Side-chain changes in a minibinder against a lipoyl-binding domain

The binder covers a surface made of the target's strands, the loops beside them and a short helical stretch, where exposed hydrophobic side chains lie among charged ones. The target is a lipoyl-binding domain-containing protein from an unclassified Spirochaetota bacterium, and the sequence shown may be just one domain of it. All structures and outcomes here are computed, and none is measured in an experiment.

Target sequence: MRLYGESHSWVKMDGKTAVIGISKYYAGMMGKIRYVEYPDVGGKAECGAKLCTIIAQIVPQAKILAPVSGKIVEVNRRLVTFPEILNEDPLGEGWLVKVVPPDYLPHRLRDELAVLMDENAYFAWLAHRDKPSAKGD

Starting binder, 65 residues: MSILEKIFFKHPEFKAFAEKEGLVELYQRIVDHLKKMGYSEKEIIAIVERVIRKDIEDAEEAANQ

Here is the predicted structure of the unmutated complex.
Amino acid sequence: MRLYGESHSWVKMDGKTAVIGISKYYAGMMGKIRYVEYPDVGGKAECGAKLCTIIAQIVPQAKILAPVSGKIVEVNRRLVTFPEILNEDPLGEGWLVKVVPPDYLPHRLRDELAVLMDENAYFAWLAHRDKPSAKGD
Amino acid sequence: MSILEKIFFKHPEFKAFAEKEGLVELYQRIVDHLKKMGYSEKEIIAIVERVIRKDIEDAEEAANQ
């Protein structure tokens, strides 16, 4: 199950590994993706901090925030040469980063996931945000 | 010469496109990031040439619509 953040990132747990990408909506909104600027493998992801930057035609520098904290163990190097995969299959082959949360802080992972949106909540949130005068001043 | 200067020397049409579209700084940023990722000069040249060629093709496609 994918959980979504307000920066339009998703996370899907695969065992102990958090797989992170961008939503189909966001991949479509950015236009043709030119390049992905990755963090260092072996570095740390911090929940709510910048994980990577996507350089695209319509959104020239999109900051993608980490949905969970942990050690960065892999980046999708295929997107370095074939960034169009991110437009074509953002939920599958277009994954961005893999992070392993620390084993000894399972409550931290649970709490970080608990503030994220499931798919239905994410689409409802998108629909509310896009309404005229929906900002709730 | 810098890596981007080597690319532009080999492909003057890439330089002309990058200057026209205001993308020189973007391509330099990509070169710098690929260096940080540990790619060799040969690999960086190949990747950035592909990025620029793709951008040129996309711009030509848009102009024909």
């Amino acid at each position: 199950m994918r959980l979504y953040g307000e920066s339009h990132s998703w996370v899907k747990m695969d065992g102990k590994t958090a797989v992170i990408g961008i939503s189909k909506y966001y991949a479509g909104m950015m236009g043709k993706i030119r390049y992905v600027e990755y963090p260092d493998v072996g570095g740390k992801a911090e929940c709510g901090a910048k994980l990577c930057t996507i350089i695209a035609q319509i959104v020239p520098q999109a900051k993608i925030l980490a949905p969970v904290s942990g050690k960065i163990v892999e980046v999708n190097r295929r997107l370095v040469t074939f960034p169009e995969i991110l437009n074509e299959d953002p939920l599958g082959e277009g994954w961005l980063v893999k992070v392993v949360p620390p084993d000894y802080l399972p409550h931290r992972l649970r709490d970080e996931l608990a503030v994220l949106m499931d798919e239905n909540a994410y689409f409802a949130w998108l629909a509310h945000r896009d309404k005229p005068s929906a900002k709730g001043d | 010469m810098s890596i981007l200067e080597k690319i532009f020397f080999k492909h003057p049409e890439f330089k002309a496109f990058a200057e026209k579209e205001g993308l020189v700084e973007l391509y330099q940023r990509i070169v710098d990031h690929l260096k940080k990722m540990g790619y060799s000069e040969k690999e960086i040249i190949a990747i950035v040439e592909r990025v620029i060629r793709k951008d040129i093709e996309d711009a030509e496609e848009a102009a024909n619509q």

The binder meets the target with its third and fourth helices and the loop between them. Each mutant is made from, and compared with, the reference, meaning the best design so far. Changes are always in the binder.

The first mutant is K54N, in helix 4, where the lysine sits close to the like charge of target K32. The change is predicted to be helpful. N54 makes no lasting contact with the target, while binder M37 gains contact with target R77, including a backbone hydrogen bond, and binder E61 loses its salt bridge to target K32. Relief of charge repulsion is the likely reason. K54N is carried forward into the reference.

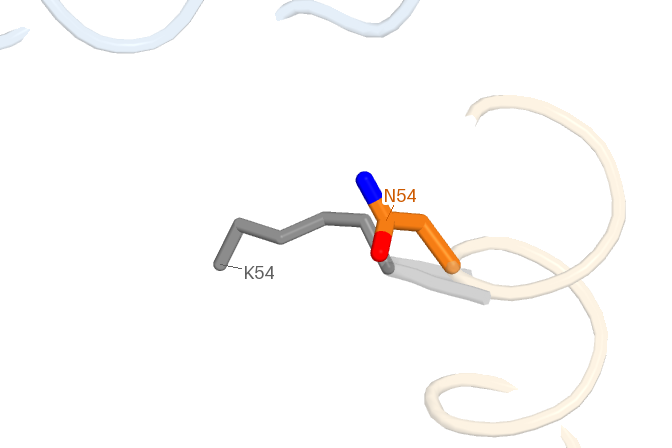
K54N, with no target residue near enough to draw; close-ups show the old side chain in gray, the new one in orange and any target residues in blue. Dashes in these pictures mark polar contacts in a single prediction; the text goes by what most predictions agree on, which may be fewer bonds.

The next mutant combines H33N and E57K. H33, in helix 3, lies against target Y35, E37 and Y38 and hydrogen-bonds to Y35 and the Y38 backbone; E57, in helix 4, has no persistent partner on the target. The pair is predicted to be harmful. N33 keeps the hydrogen bonds but loses the packing against Y38, and binder R29 stops resting on target E37, although binder I30 reaches target I55. Looser packing may be the cost, but the two changes cannot be separated.

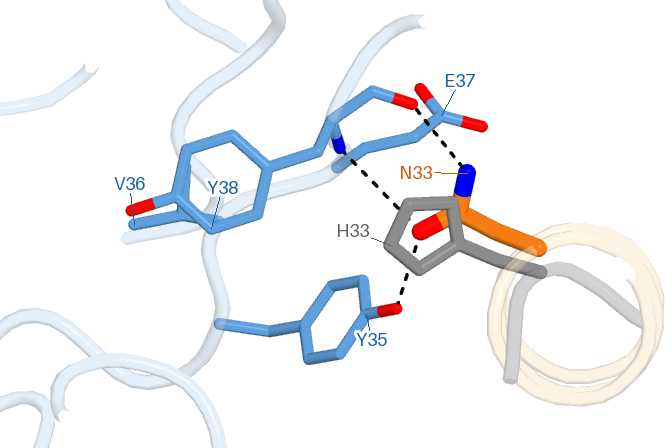
H33N with target Y35, V36, E37 and Y38.

H33N is then paired with A63K, which replaces a helix 4 alanine that does not engage the target, along with the same histidine beside target Y35 and Y38. The prediction is again that the pair is harmful. The asparagine behaves as before, K63 finds no partner, binder R29 loses its packing against target E37, and binder K36 its salt bridge to target D40. Suspicion falls on the shared H33N, though it is not tested alone.

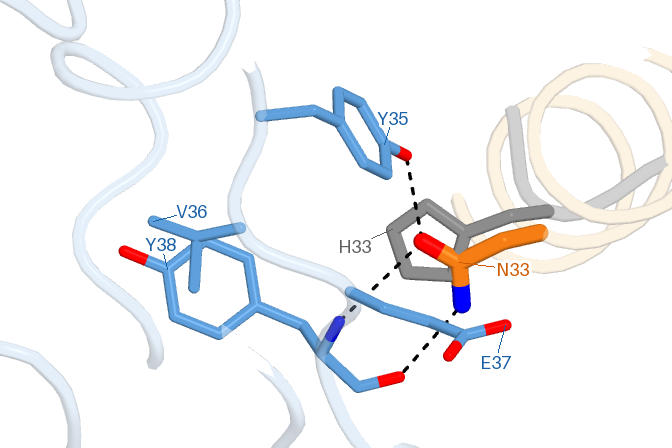
H33N, from the mutant that also carries A63K, with target Y35, V36, E37 and Y38.

Y39M alters the loop between helices 3 and 4, where the tyrosine rests against target R77 and V80. This is predicted to be harmful. Methionine keeps the contact with V80 but not with R77. A broad aromatic ring probably spans the two better than a narrow, flexible chain.

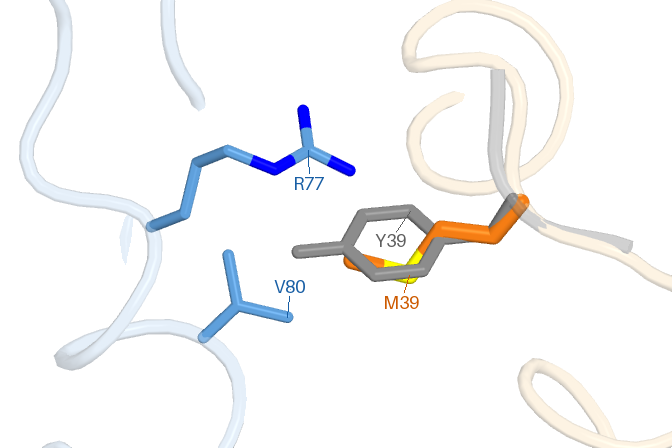
Y39M with target R77 and V80.

H33I puts a branched hydrocarbon in place of the histidine that hydrogen-bonds to target Y35 and the Y38 backbone. It is predicted to be very harmful. The binder can no longer be placed reliably, so there are no new contacts to read. Isoleucine's side chain cannot form hydrogen bonds, which plausibly leaves the polar groups here unsatisfied.

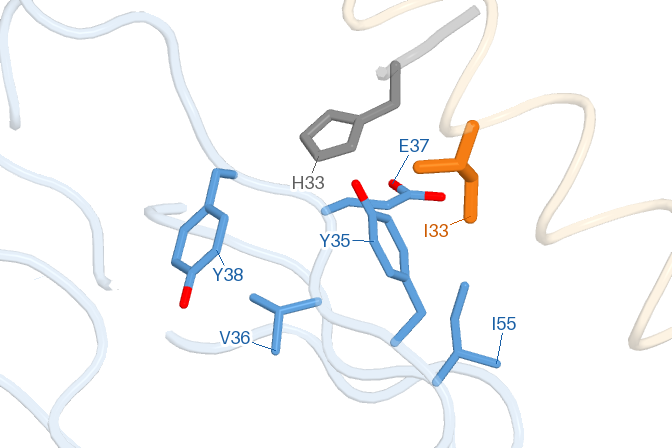
H33I with target Y35, V36, E37, Y38 and I55.

F9D replaces a helix 1 phenylalanine that makes no regular contact with the target. The change is predicted to be harmless, leaving the design about level, and the reference stays. D9 also lies outside the interface, which probably explains the tolerance. Binder Y39 gains a hydrogen bond to target R77, without evident benefit.

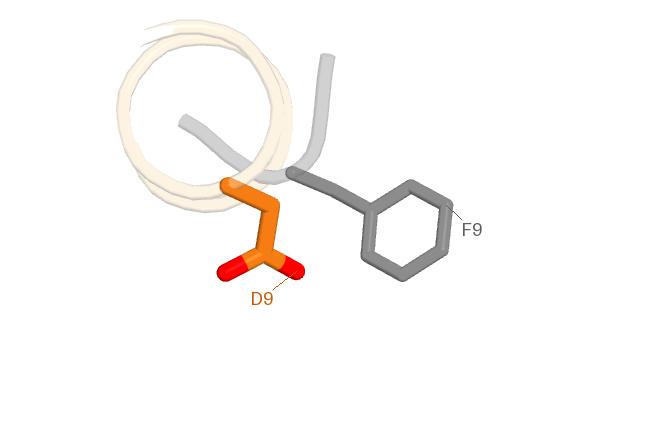
F9D, with no target residue near enough to draw.

R29H and V51K come together. R29, in helix 3, lies along target E37, forms a salt bridge with it and hydrogen-bonds to target Q61; V51, in helix 4, only grazes target R34. The combination is predicted to be very harmful, and the model settles on no dependable complex. Histidine is shorter than arginine and mostly uncharged, while the lysine could bring positive charge near R34. Either might be responsible.

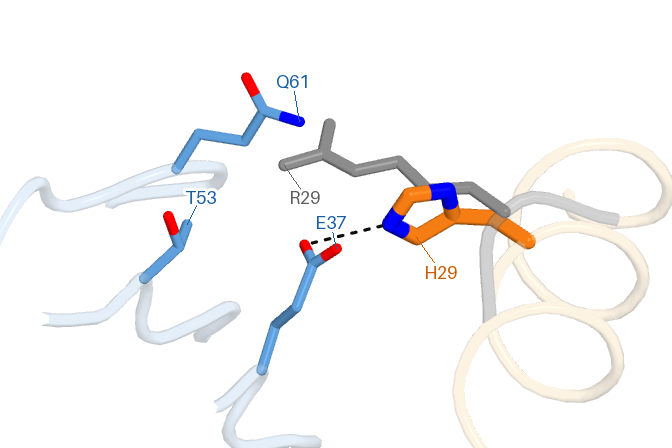
R29H with target E37, T53 and Q61.

R29L changes only the arginine that links target E37 and Q61. Here too the change is predicted to be very harmful, and the binder's placement becomes uncertain. Leucine offers a hydrocarbon surface but neither charge nor a hydrogen-bonding tip, suggesting that packing alone is insufficient here.

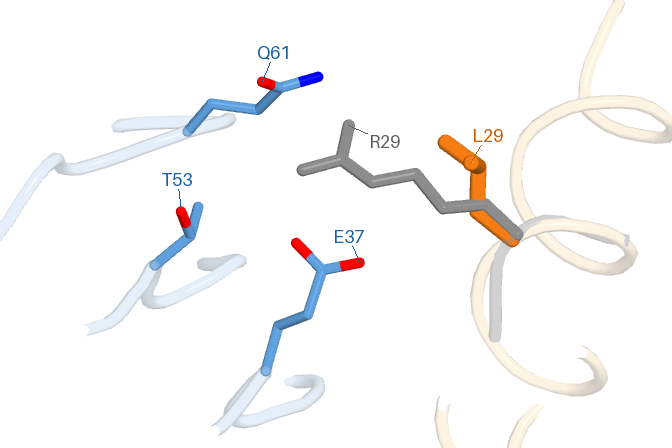
R29L, laid onto the earlier design's pose, with target E37, T53 and Q61.

H33R places a long, charged side chain where histidine sits against target Y35, E37 and Y38. The prediction marks it as very harmful. R33 keeps the E37 contact and the hydrogen bond to the Y38 backbone, and adds a salt bridge to target D40. However, it leaves Y35 altogether, and binder M37 comes off target V80. The new charge pair apparently cannot replace a compact polar group seated against Y35.

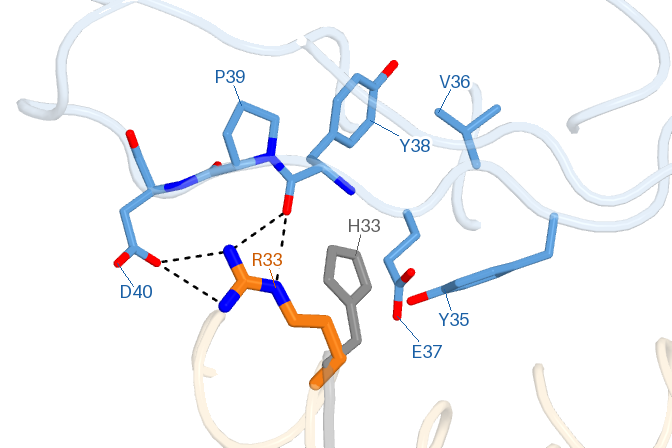
H33R with target Y35, V36, E37, Y38, P39 and D40.

Another mutant joins R29Y to Y39K, replacing both the arginine paired with target E37 and Q61 and the loop tyrosine over target R77 and V80. Together they are predicted to be very harmful. No trustworthy arrangement of the complex emerges. Tyrosine cannot make the salt bridge, and lysine could be repelled by R77, but the share of each is unknown.

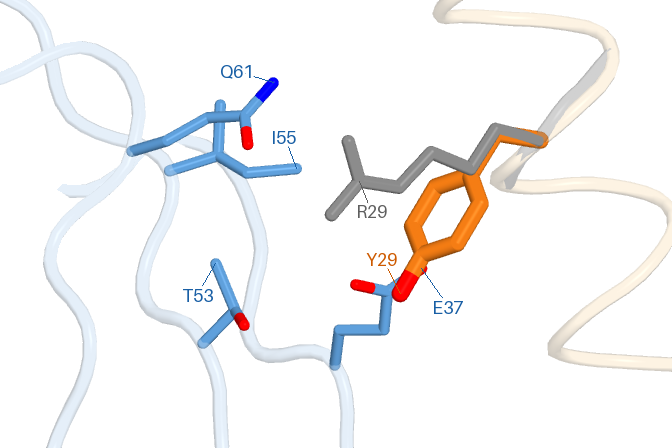
R29Y, laid onto the earlier design's pose, with target E37, T53, I55 and Q61.

I30L and L34Y change two helix 3 residues that both press against the ring of target Y35. This pair is predicted to be very harmful. L30 stays on Y35, but Y34 contacts target V80 instead. Binder R29 loses its packing against target E37 and its hydrogen bond to Q61, and binder H33 its hydrogen bond to Y35. The bulkier tyrosine may displace the helix, though the leucine could contribute.

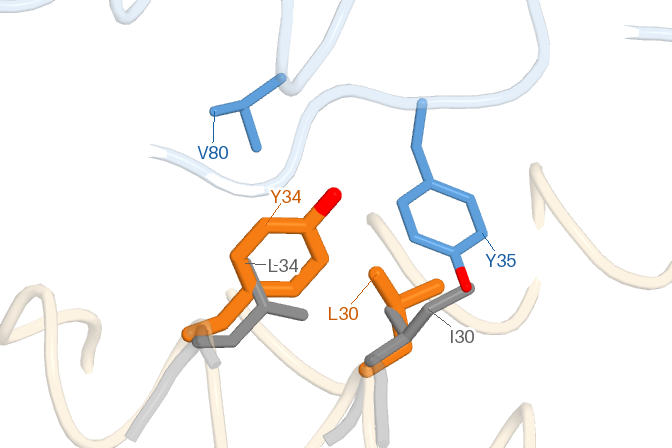
L34Y and I30L with target Y35 and V80.

R29I substitutes a short, branched side chain for the arginine reaching target E37 and Q61. It is predicted to be very harmful, with the binder left without a well-defined position. As with leucine, the probable cause is the loss of the charged, hydrogen-bonding tip.

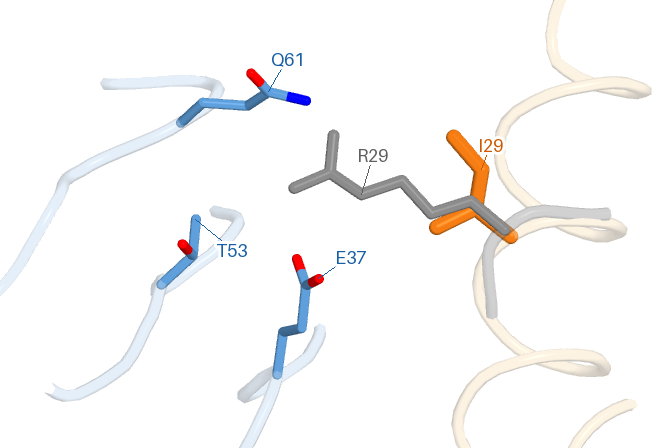
R29I with target E37, T53 and Q61.

The next mutant pairs H33N with D55H. The histidine at 33 contacts target Y35, E37 and Y38, and D55, in helix 4, forms a salt bridge with target R34. The pair is predicted to be very helpful. N33 retains the hydrogen bonds to Y35 and the Y38 backbone, while H55 only brushes target R34 and I55. Binder I47 now meets target Y35, and binder R50 hydrogen-bonds to the backbone of target R34 and rests on P83. The salt bridges from binder K36 to target D40 and binder D58 to target K32 disappear.

Helix 4 seems to settle into a better fit once the D55 salt bridge is gone. The earlier H33N mutants point toward D55H or the combination as the cause, but D55H is never tested alone. Both changes join K54N in the reference.

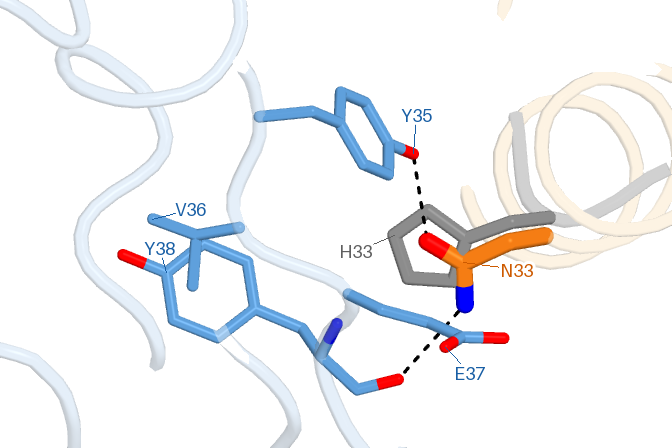
H33N, from the mutant that also carries D55H, with target Y35, V36, E37 and Y38.

R29Q is made in this reference, where the arginine still engages target E37 and Q61. The change is predicted to be very harmful. Glutamine makes only glancing contact with E37 and no hydrogen bond to Q61, although the bridge from binder K36 to target D40 returns. Polarity without arginine's reach and charge appears insufficient.

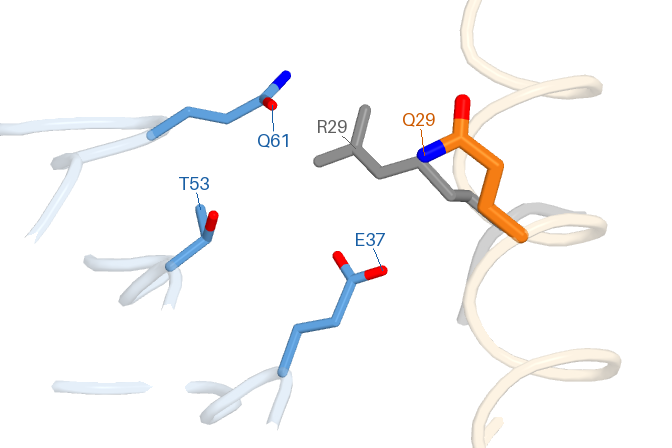
R29Q with target E37, T53 and Q61.

M37F alters the end of helix 3, where methionine fits against target Y38, R77 and V80 and makes a backbone hydrogen bond to R77. This one is predicted to be harmful. Phenylalanine keeps the Y38 and R77 interactions but trades V80 for target V75. Binder Y39 loses contact with R77, while binder K36 regains target D40. The rigid ring probably fits this spot less well than flexible methionine.

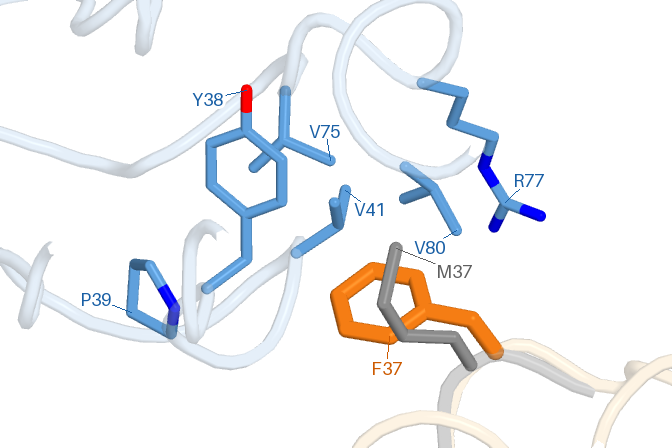
M37F with target Y38, P39, V41, V75, R77 and V80.

N54K restores the starting lysine at a position where the asparagine now lies against target R34. The reversal is predicted to be very harmful. K54 contacts target E84 but is again close to K32. Binder L34 shifts from target Y35 to V80, and binder R29 and N33 lose their hydrogen bonds to target Q61 and the Y38 backbone. New contacts from binder K36 to target D40 and binder R50 to target F82 do not compensate. Together with K54N, this suggests that repulsion near K32 disturbs the wider interface.

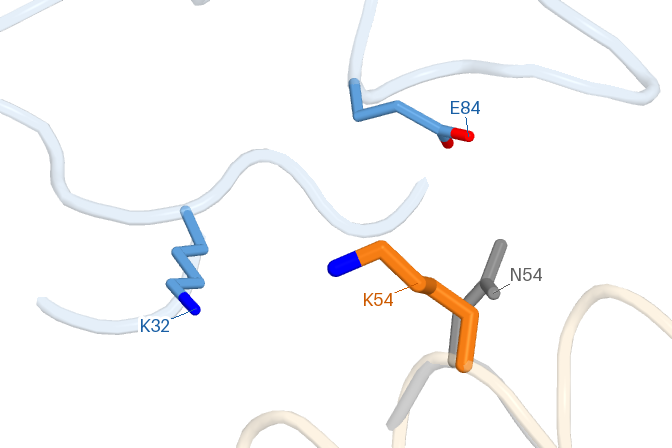
N54K, with the old binder laid onto the new pose, beside target K32 and E84.

R29K keeps the positive charge of the arginine that bonds to target E37 and Q61. It is predicted to be very harmful. Lysine only skims E37 and forms neither the salt bridge nor the Q61 hydrogen bond, while binder K36 again pairs with target D40. The position seems to need arginine's long, flat guanidinium-tipped side chain, which can serve both partners at once.

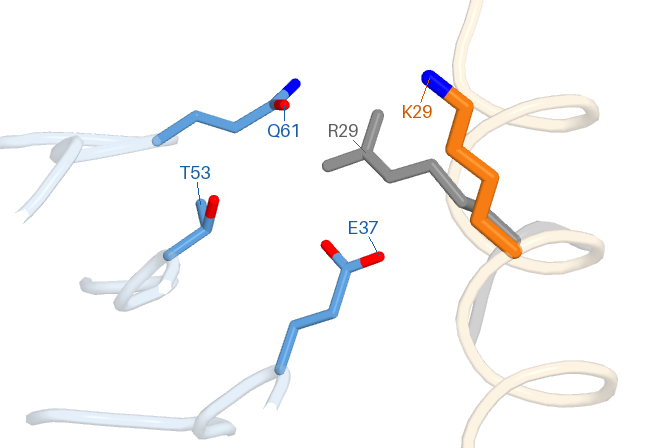
R29K with target E37, T53 and Q61.

The best design overall carries H33N, K54N and D55H. It is predicted to be far better than the start, and its interface is modelled with confidence.

Final binder: MSILEKIFFKHPEFKAFAEKEGLVELYQRIVDNLKKMGYSEKEIIAIVERVIRNHIEDAEEAANQ

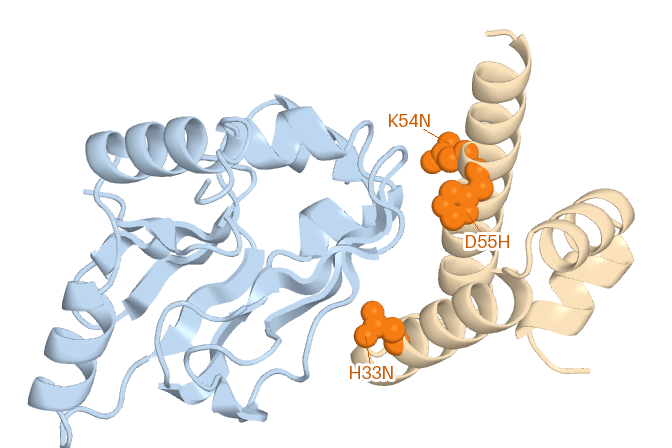
The whole final complex, with the target in pale blue, the binder in pale orange and the side chains that differ from the start as orange spheres.

For this target, the predictions favor arginine at binder position 29, bridging target E37 and Q61; every replacement tried, even lysine, fares far worse. At 33 they favor a compact polar side chain that hydrogen-bonds to target Y35 and the Y38 backbone: histidine, or asparagine when accompanied by H55. Target Y35 is the hydrophobic center, surrounded in the final model by binder I30, L34, I47 and V51, with binder L26 and I30 covering target I55. Over target R77 and V80, flexible M37 and aromatic Y39 are preferred to the alternatives tried.

Along helix 4, the predictions favor neutral asparagine at 54, with histidine at 55 supported only alongside N33. In that arrangement binder R50 hydrogen-bonds to the backbone of target R34, V80 and T81, binder D58 pairs with target R34, and binder D58 and E61 hydrogen-bond to target Q57, though R50, D58 and E61 are never varied. The things to avoid are lysine at 54 near target K32, isoleucine or arginine at 33, the I30L and L34Y pair beside target Y35, and trading established contacts for a salt bridge to target D40.